The target is a bacterial adenylate kinase, an enzyme that interconverts adenine nucleotides. The binder is a nanobody of 125 residues, numbered sequentially along the chain shown rather than by an antibody scheme.

Target sequence: MSDLKNMNLILLGAPGAGKGTQAKRIIKNYGLIHISTGDIIRNEINSKSELGKEVQEVVSNGNLVSDDLVFKLLKSKIETSENGCLFDGFPRTLNQASMLNLEVEINKVLFIDVDDDVVMERITGRRLDPETGNIYHLEFNPPSEEIKERLIHRKDDTYEVAESRLNVYREETEPLIDLYASKGMLVKVDGNGTPSEVEQKIADELFNGVKV

Starting binder sequence: QVQLVESGGGSVQAGGSLRLSCAASGQTSSVDTMGWFRQAPGKEREGVAALSLDDFSLYYADSVKGRFTVSLDNAKNTVYLQMNSLKPEDTALYYCAAGQPPSPLFSKEEFYAYWGQGTQVTVSA

Predicted complex (target, then binder):
Amino acid sequence: MSDLKNMNLILLGAPGAGKGTQAKRIIKNYGLIHISTGDIIRNEINSKSELGKEVQEVVSNGNLVSDDLVFKLLKSKIETSENGCLFDGFPRTLNQASMLNLEVEINKVLFIDVDDDVVMERITGRRLDPETGNIYHLEFNPPSEEIKERLIHRKDDTYEVAESRLNVYREETEPLIDLYASKGMLVKVDGNGTPSEVEQKIADELFNGVKV
Amino acid sequence: QVQLVESGGGSVQAGGSLRLSCAASGQTSSVDTMGWFRQAPGKEREGVAALSLDDFSLYYADSVKGRFTVSLDNAKNTVYLQMNSLKPEDTALYYCAAGQPPSPLFSKEEFYAYWGQGTQVTVSA
């Protein structure tokens, strides 16, 4: 029943769709290895491996970390992992998707699907506690009165900025959604509910609706 | 909250080089991109270079391509702007910024929530 730890999943979701929250829950619930391009690069550099030294030289010289080099890092991480991976923020392009498909069997692509107006409400209502880093929402996760006075509204959470970010995300992600849907790998998850409701919907899709 | 501290500005003759540094501290997990902006006297602030911490994507303004390089010292949480072959038109107040711009919009300042105080770069003929 809990052997989903060997699955390889891709997680897609717009800013404000709750992707980060669900990624943490998937990692915790199923033991998958979280894979993000930035984390892999940073961790490899910090490990001071031969591959890490190669990446450090590229980054220190201000050069592009190529898809080939990213893929070497991914292969190295996957080869040393006991469990399957949750890919978060990768792939972002059709080329990256093609490279990934050559080396890793992706079991499902989870797309957390949230209505645009709900996403906009979630983003524009967010407030950040600068002391703790915690995120609150004025309506959906309100702060205590004590904390409320110190919260900040980030410049990039305003309506116009958030709308622009959402539009770019949809343009970048639509080809990937189409690709994975055409391969029968895409699972749309209704993300309009609470985090716990969305978590349950993900569990249902991963277990084919069988609850243990 | 993210705090950004720039250093390395100064005066240099045309053709010279300077290296700007931007040390980041605080809740840096709340941003995914570090950018460099500049504002010349009487001009609007413009994006110069940026580096995504999410996937290490890069941006350079056309006016600085081949002369400026943005890089990261991961151990120090510090982003650098190496400026070579400096010209008098590079004279400006240079700002480090951090935010979450999508990649085609790395040059757009409205996507950067946090800003340093700025450091002056003056290039004499």

Every structure and every verdict on binding in this text was computed; none was measured in an experiment.

The modelled site had two sides. On one, the target's helical residues Gly38, Ile41, Arg42 and Val59, with the loop from Gly62 to Leu64, faced the binder's second CDR. Phe56 of the binder packed there, while its neighbour Asp55 formed a salt bridge with target Arg92. On the other, the third CDR met target residues Val161, Ser164, Arg165 and Val168 through binder residues Pro102, Pro104, Glu110 and Phe111. Between them lay a strongly charged stretch of the target, with Arg126, Arg154, Lys155, Asp156 and Asp157, near the binder's first CDR and the end of its third. Each variant below was built on the current lead, which at the outset was the starting binder.

**Variant 1: F56L**

The F56L mutation, in the second CDR, lowered predicted affinity, and the starting binder remained the current lead. Phe56 had packed on target residues Gly38, Ile41, Arg42 and Val59. Leu56 kept Ile41 and Val59 and reached Val65, but lost Gly38 and Arg42, and the neighbouring Asp55 no longer packed on Thr37. A likely reason is that the smaller, non-aromatic side chain filled this patch less well.

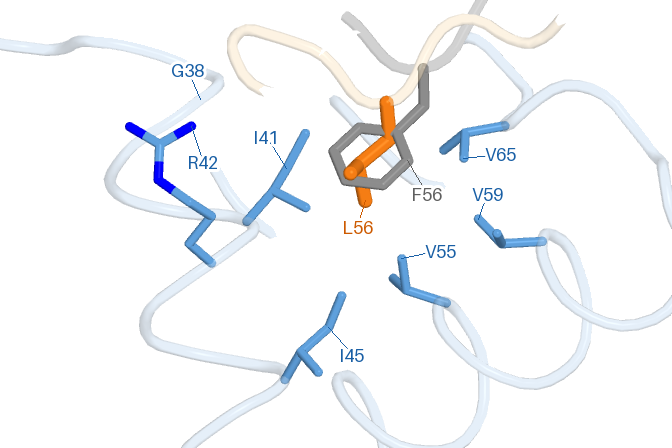
Close-up of F56L, with the old side chain in gray, the new one in orange and target residues including Gly38, Ile41, Arg42 and Val59 in blue. Only one of the repeated predictions is pictured each time, with dashes for its possible hydrogen bonds; some don't hold up in repeat predictions, and the text doesn't count them.

**Variant 2: D55N, F56Y and P102F**

This variant joined two mutations in the second CDR, D55N and F56Y, to P102F in the third. Predicted affinity fell sharply, and the current lead was unchanged. In that lead, Asp55 bridged to target Arg92, Phe56 packed on the helical patch, and Pro102 packed on Arg165 and Val168. The model of the variant was too uncertain to show what replaced those contacts. Asn55 is neutral and could not have kept the salt bridge, which may have contributed, but the three effects cannot be separated.

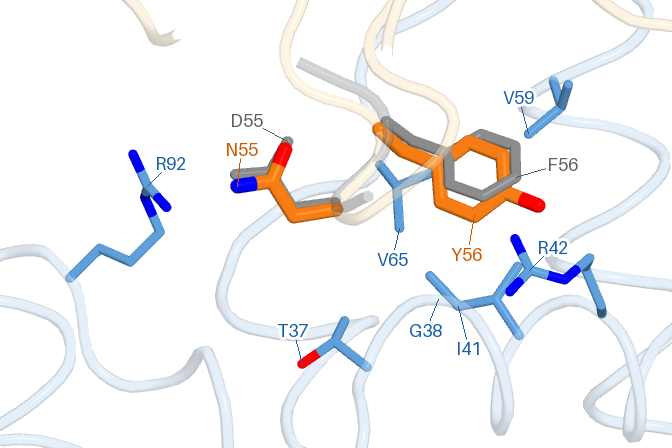
Close-up of F56Y and D55N, with target residues including Gly38, Ile41, Arg42 and Arg92.

**Variant 3: L58F**

With L58F, at the far end of the second CDR, predicted affinity fell, and the mutation was not carried forward. Leu58 had packed on target residues Asn63 and Leu64. Phe58 held both and added Gly62, so the contacts alone do not explain the loss.

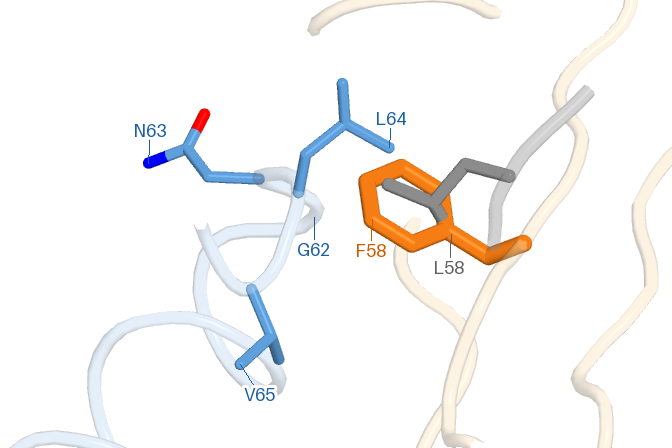
Close-up of L58F, with target residues Gly62, Asn63, Leu64 and Val65.

**Variant 4: S30D, V31D and D32H**

Three adjacent mutations in the first CDR, S30D, V31D and D32H, together raised predicted affinity, and the variant became the current lead. Before the change, the backbone of Ser30 hydrogen-bonded to target Arg154, and Val31 made only slight contact with the same arginine. Afterwards, Asp31 formed a salt bridge with Arg154, though it also sat near the like-charged Asp156. Neither Asp30 nor His32 made a steady contact with the target. Placing an acid beside Arg154 is a plausible source of the gain, but no variant tested the three mutations apart.

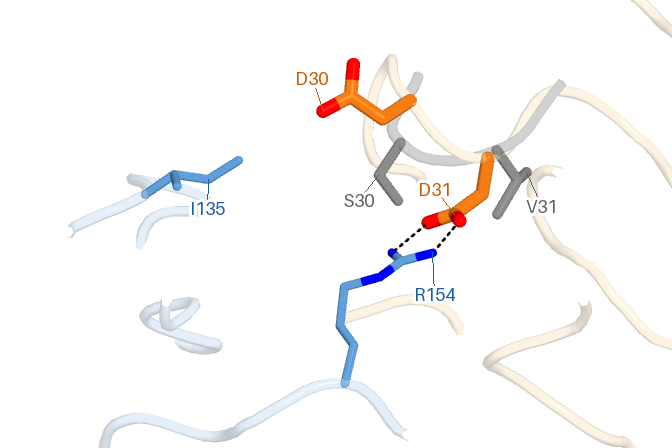
Close-up of V31D and S30D, with target residues Ile135 and Arg154.

**Variant 5: L53E, E110R and A113R**

Here L53E in the second CDR was combined with E110R and A113R in the third. The result was a large fall in predicted affinity, and the current lead stood. Residue 53 kept its backbone hydrogen bond to target Arg42, and Arg110 packed on Val161 as Glu110 had. Arg113 gained a salt bridge with Asp156 but lay close to two target arginines, Arg126 and Arg154, and the bridge from Asp31 to Arg154 disappeared. Repulsion between like charges around residue 113 may have outweighed the new bridge, although the mutations were not tested singly.

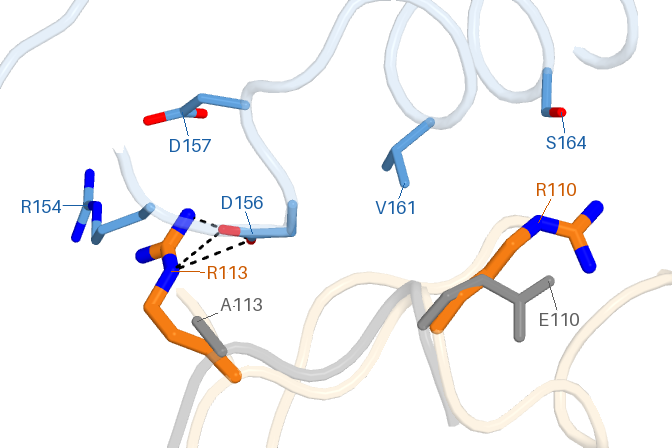
Close-up of A113R and E110R, with target residues Arg154, Asp156, Asp157, Val161 and Ser164.

**Variant 6: P102G**

Predicted affinity dropped steeply with P102G, a single mutation in the third CDR, so Pro102 was retained. Pro102 had packed on target residues Arg165 and Val168, and Gly102 made no steady contact. Asp54 gained a salt bridge with Arg92 and Gln100 a side-chain hydrogen bond to Arg165, yet these did not make up the difference. Glycine has no side chain with which to cover Val168, which probably accounts for much of the loss.

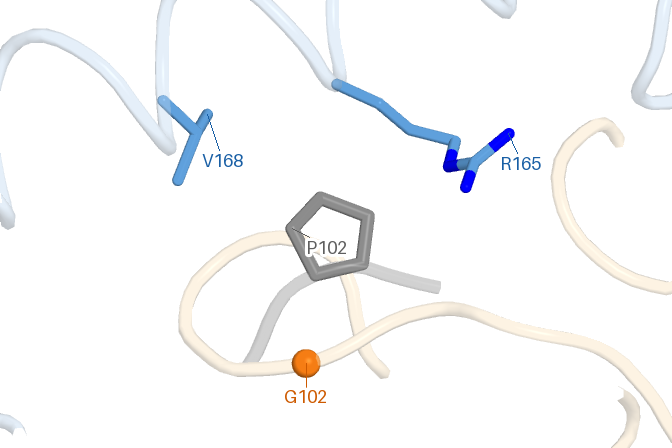
Close-up of P102G, with target residues Arg165 and Val168.

**Variant 7: D55N, S103K and A113K**

D55N was tried here alongside S103K and A113K, both in the third CDR. Predicted affinity fell by a large margin, and none of the three was kept. In the current lead, Asp55 bridged to target Arg92, Ser103 hydrogen-bonded to Glu172, and Ala113 lay lightly against Arg154 and Asp156. The variant's pose was not reliable enough to read new contacts. Loss of the negative charge facing Arg92 may again have hurt, but its share is unknown.

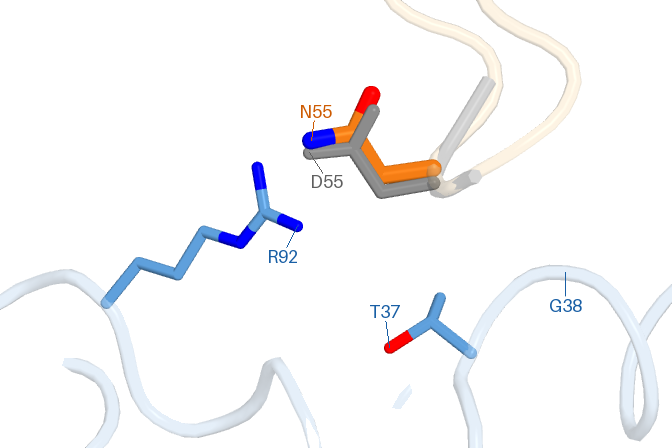
Close-up of D55N, with target residues Thr37, Gly38 and Arg92.

**Variant 8: F111Q**

F111Q, in the third CDR, raised predicted affinity and became part of the current lead. Phe111 had packed on target residues Val161, Ser164 and Arg165. The side chain of Gln111 instead hydrogen-bonded to the backbone of Val161 and to Arg165, while still packing on Arg165. Nearby, Gln100 gained hydrogen bonds to Arg126 and Asp156, and Asp30 gained a salt bridge with Arg126. A polar side chain probably suited this mixed surface better than a purely hydrophobic ring, and here the single mutation isolates the effect.

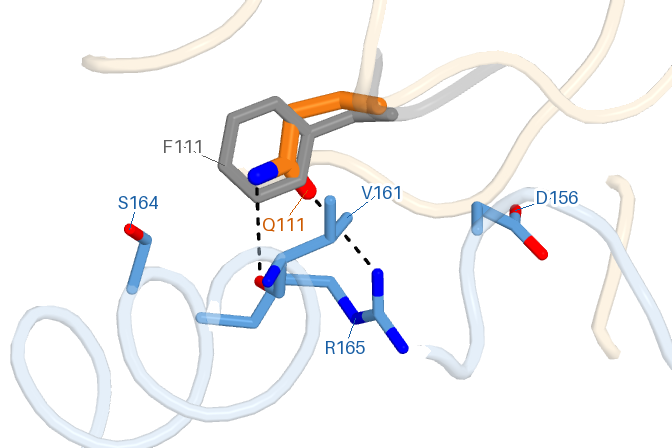
Close-up of F111Q, with target residues Asp156, Val161, Ser164 and Arg165.

**Variant 9: A113L**

A113L, near the end of the third CDR, caused a large drop in predicted affinity and was set aside. Ala113 had packed on target Asp156, whereas Leu113 packed on Arg154 and Lys155. The salt bridge between Asp30 and Arg126 was lost, as were framework contacts from Thr69 and Asn74. The larger side chain was probably harder to accommodate where a small alanine had sat.

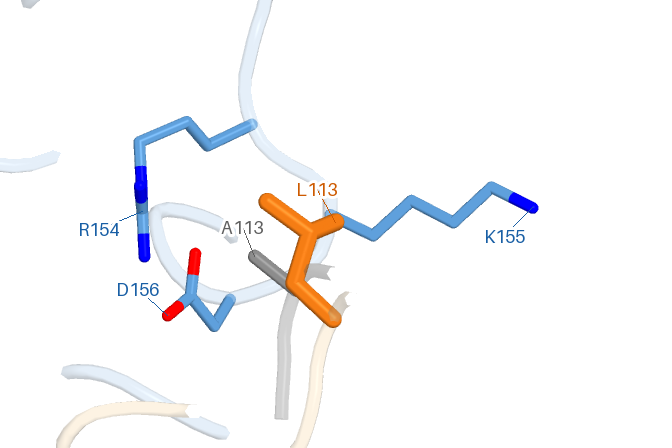
Close-up of A113L, with target residues Arg154, Lys155 and Asp156.

**Variant 10: P104D**

The P104D mutation in the third CDR reduced predicted affinity, leaving the current lead in place. Both Pro104 and Asp104 packed on target Val168. Gln111 gained a hydrogen bond to Ser164, but the Asp30 bridge to Arg126 and the Gln100 hydrogen bond to the same arginine were lost. A charged side chain is likely a poorer partner for Val168 than proline.

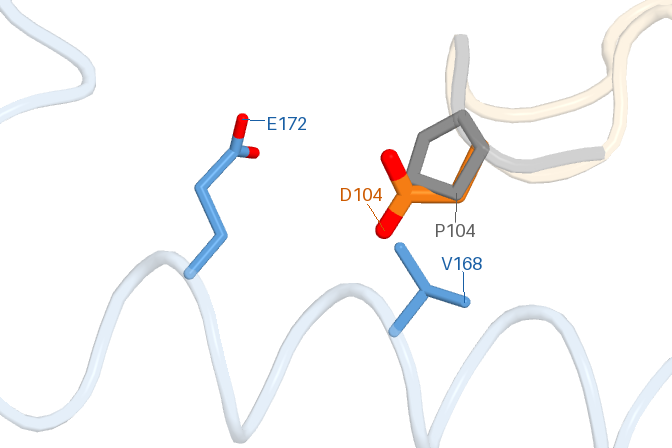
Close-up of P104D, with target residues Val168 and Glu172.

**Variant 11: D30E, Q100Y and S103R**

This variant combined D30E in the first CDR with Q100Y and S103R in the third, and its predicted affinity fell heavily. The current lead did not change. Glu30 turned from target Arg126 to Arg42, near the like-charged Asp39. Gln100 had hydrogen-bonded to Arg126, Asp156 and Asp157, but Tyr100 only grazed Asp156 and Arg165. Residue 103 made no steady contact in either form. Losing the polar network around residue 100 is a reasonable explanation, though D30E may have mattered too.

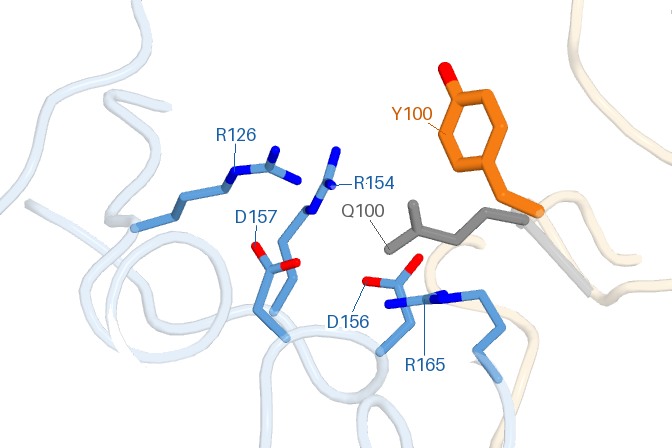
Close-up of Q100Y, with target residues Arg126, Arg154, Asp156, Asp157 and Arg165.

**Variant 12: P101I, P104R and E110K**

With P101I, P104R and E110K introduced together in the third CDR, predicted affinity fell, and the current lead was kept. Arg104 still packed on target Val168 and added salt bridges with Glu171 and Glu172. Lys110 exchanged packing on Val161 for a salt bridge with Glu160, while residue 101 barely changed. Against these gains, Asp30 lost its bridge to Arg126, and Gln100 lost its hydrogen bonds to Arg126 and Asp156. The new surface bridges may have been worth less than the network they accompanied out, but the contacts do not settle which mutation was responsible.

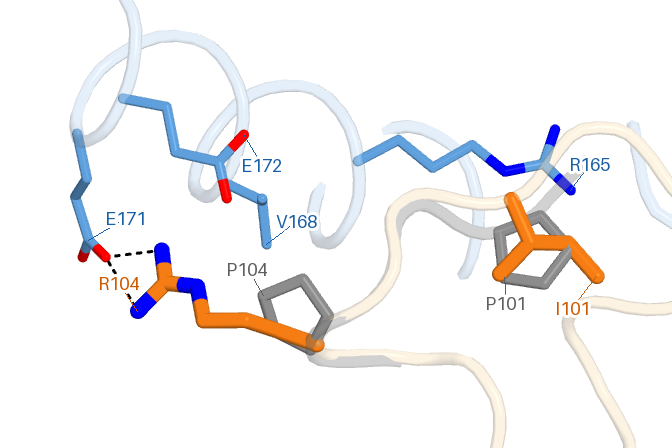
Close-up of P104R and P101I, with target residues Arg165, Val168, Glu171 and Glu172.

**Variant 13: L105M, Q111I and Y112H**

L105M, Q111I and Y112H, all in the third CDR, together brought a large fall in predicted affinity. None was carried forward. In the current lead, Leu105 packed on target residues Ser164, Arg165 and Val168, Gln111 hydrogen-bonded to Val161 and Arg165, and Tyr112 made only light contact with Lys155 and Asp156. The variant's own pose was too uncertain to interpret. Isoleucine's side chain cannot hydrogen-bond, so the loss of Gln111's bonds may be part of the cause.

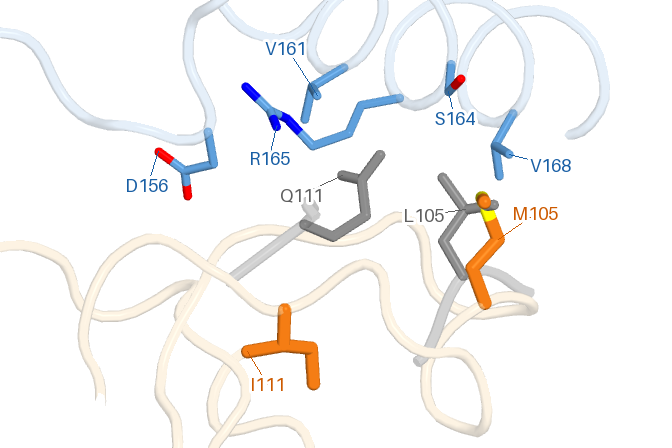
Close-up of Q111I and L105M, with the variant laid onto the earlier design's pose and target residues including Val161, Ser164, Arg165 and Val168.

**Variant 14: Q111Y**

Q111Y on its own lowered predicted affinity greatly, and Gln111 stayed. Tyr111 packed on target residues Val161, Ser164 and Arg165 and hydrogen-bonded to Ser164, so its local contacts looked ample. Elsewhere, however, Gln100 lost its hydrogen bonds to Arg126 and Asp156, and Asp30 lost its bridge to Arg126. The bulkier aromatic side chain may have been incompatible with that neighbouring network.

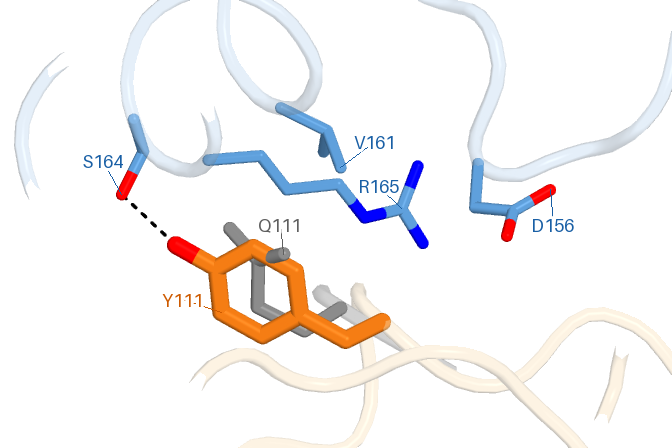
Close-up of Q111Y, with target residues Asp156, Val161, Ser164 and Arg165.

**Variant 15: L58I, Q100R and Q111F**

L58I in the second CDR was joined here to Q100R and Q111F in the third, and predicted affinity fell. Ile58 packed on target residues Gly62, Asn63 and Leu64, more than Leu58 had touched. Arg100 formed salt bridges with Asp156 and Asp157 but lay close to Arg126, Arg154 and Arg165. Phe111 packed on Val161 and Arg165 without the hydrogen bonds of Gln111. Crowding of positive charge around Arg100 may have contributed, alongside the loss of those bonds.

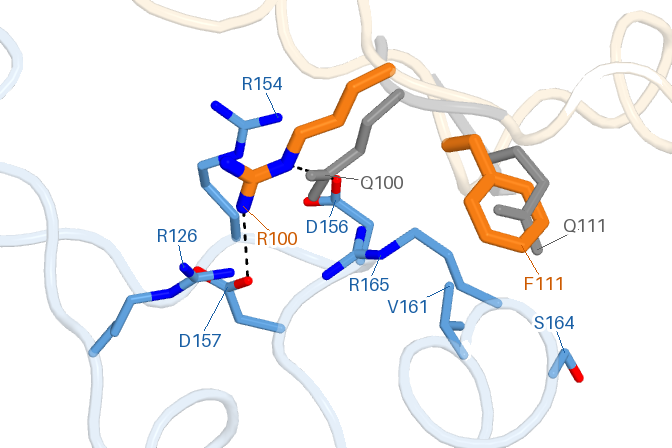
Close-up of Q100R and Q111F, with target residues including Arg126, Asp156, Asp157, Val161 and Arg165.

**Overall best design**

The best design was the starting binder carrying S30D, V31D, D32H and F111Q. Its predicted affinity was far above that of the starting binder, and its modelled interface was confident.

Final binder sequence: QVQLVESGGGSVQAGGSLRLSCAASGQTSDDHTMGWFRQAPGKEREGVAALSLDDFSLYYADSVKGRFTVSLDNAKNTVYLQMNSLKPEDTALYYCAAGQPPSPLFSKEEQYAYWGQGTQVTVSA

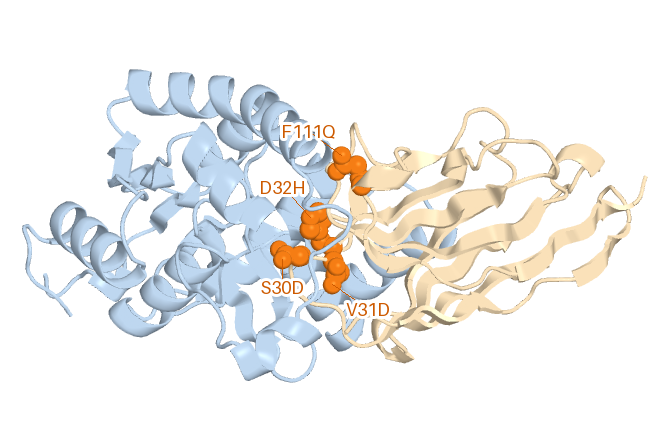
The whole final complex, with the target in pale blue, the binder in pale orange and the side chains that differ from the start as orange spheres.

**What this target wants from a binder**

The predictions favored a binder that matched each part of the site in kind. Against the helical patch around Ile41 and Val59, they favored an aromatic Phe56, since leucine alone was worse. Leu58 was preferred to phenylalanine beside Asn63 and Leu64, for reasons the contacts did not reveal. Asp55 appeared to be worth keeping opposite Arg92, although asparagine was tried only in combinations.

Near Arg126 and Arg154, acids at binder positions 30 and 31 were favored as part of a group of three mutations. Gln100, which bonded to both the arginines and the acids there, looked better than tyrosine or arginine, again only from combinations. At position 111, glutamine was clearly favored: it improved on phenylalanine, and tyrosine in its place was much worse.

Along Val168, Pro102 and Pro104 were the safer choices. Removing the side chain at 102 was costly, and aspartate at 104 was unfavorable. Position 113 seemed to need a small residue; leucine alone was much worse, and arginine and lysine appeared only in variants that also fell sharply. The broader warning is that added contacts or salt bridges did not guarantee a gain, particularly when the polar network around Asp30 and Gln100 was lost.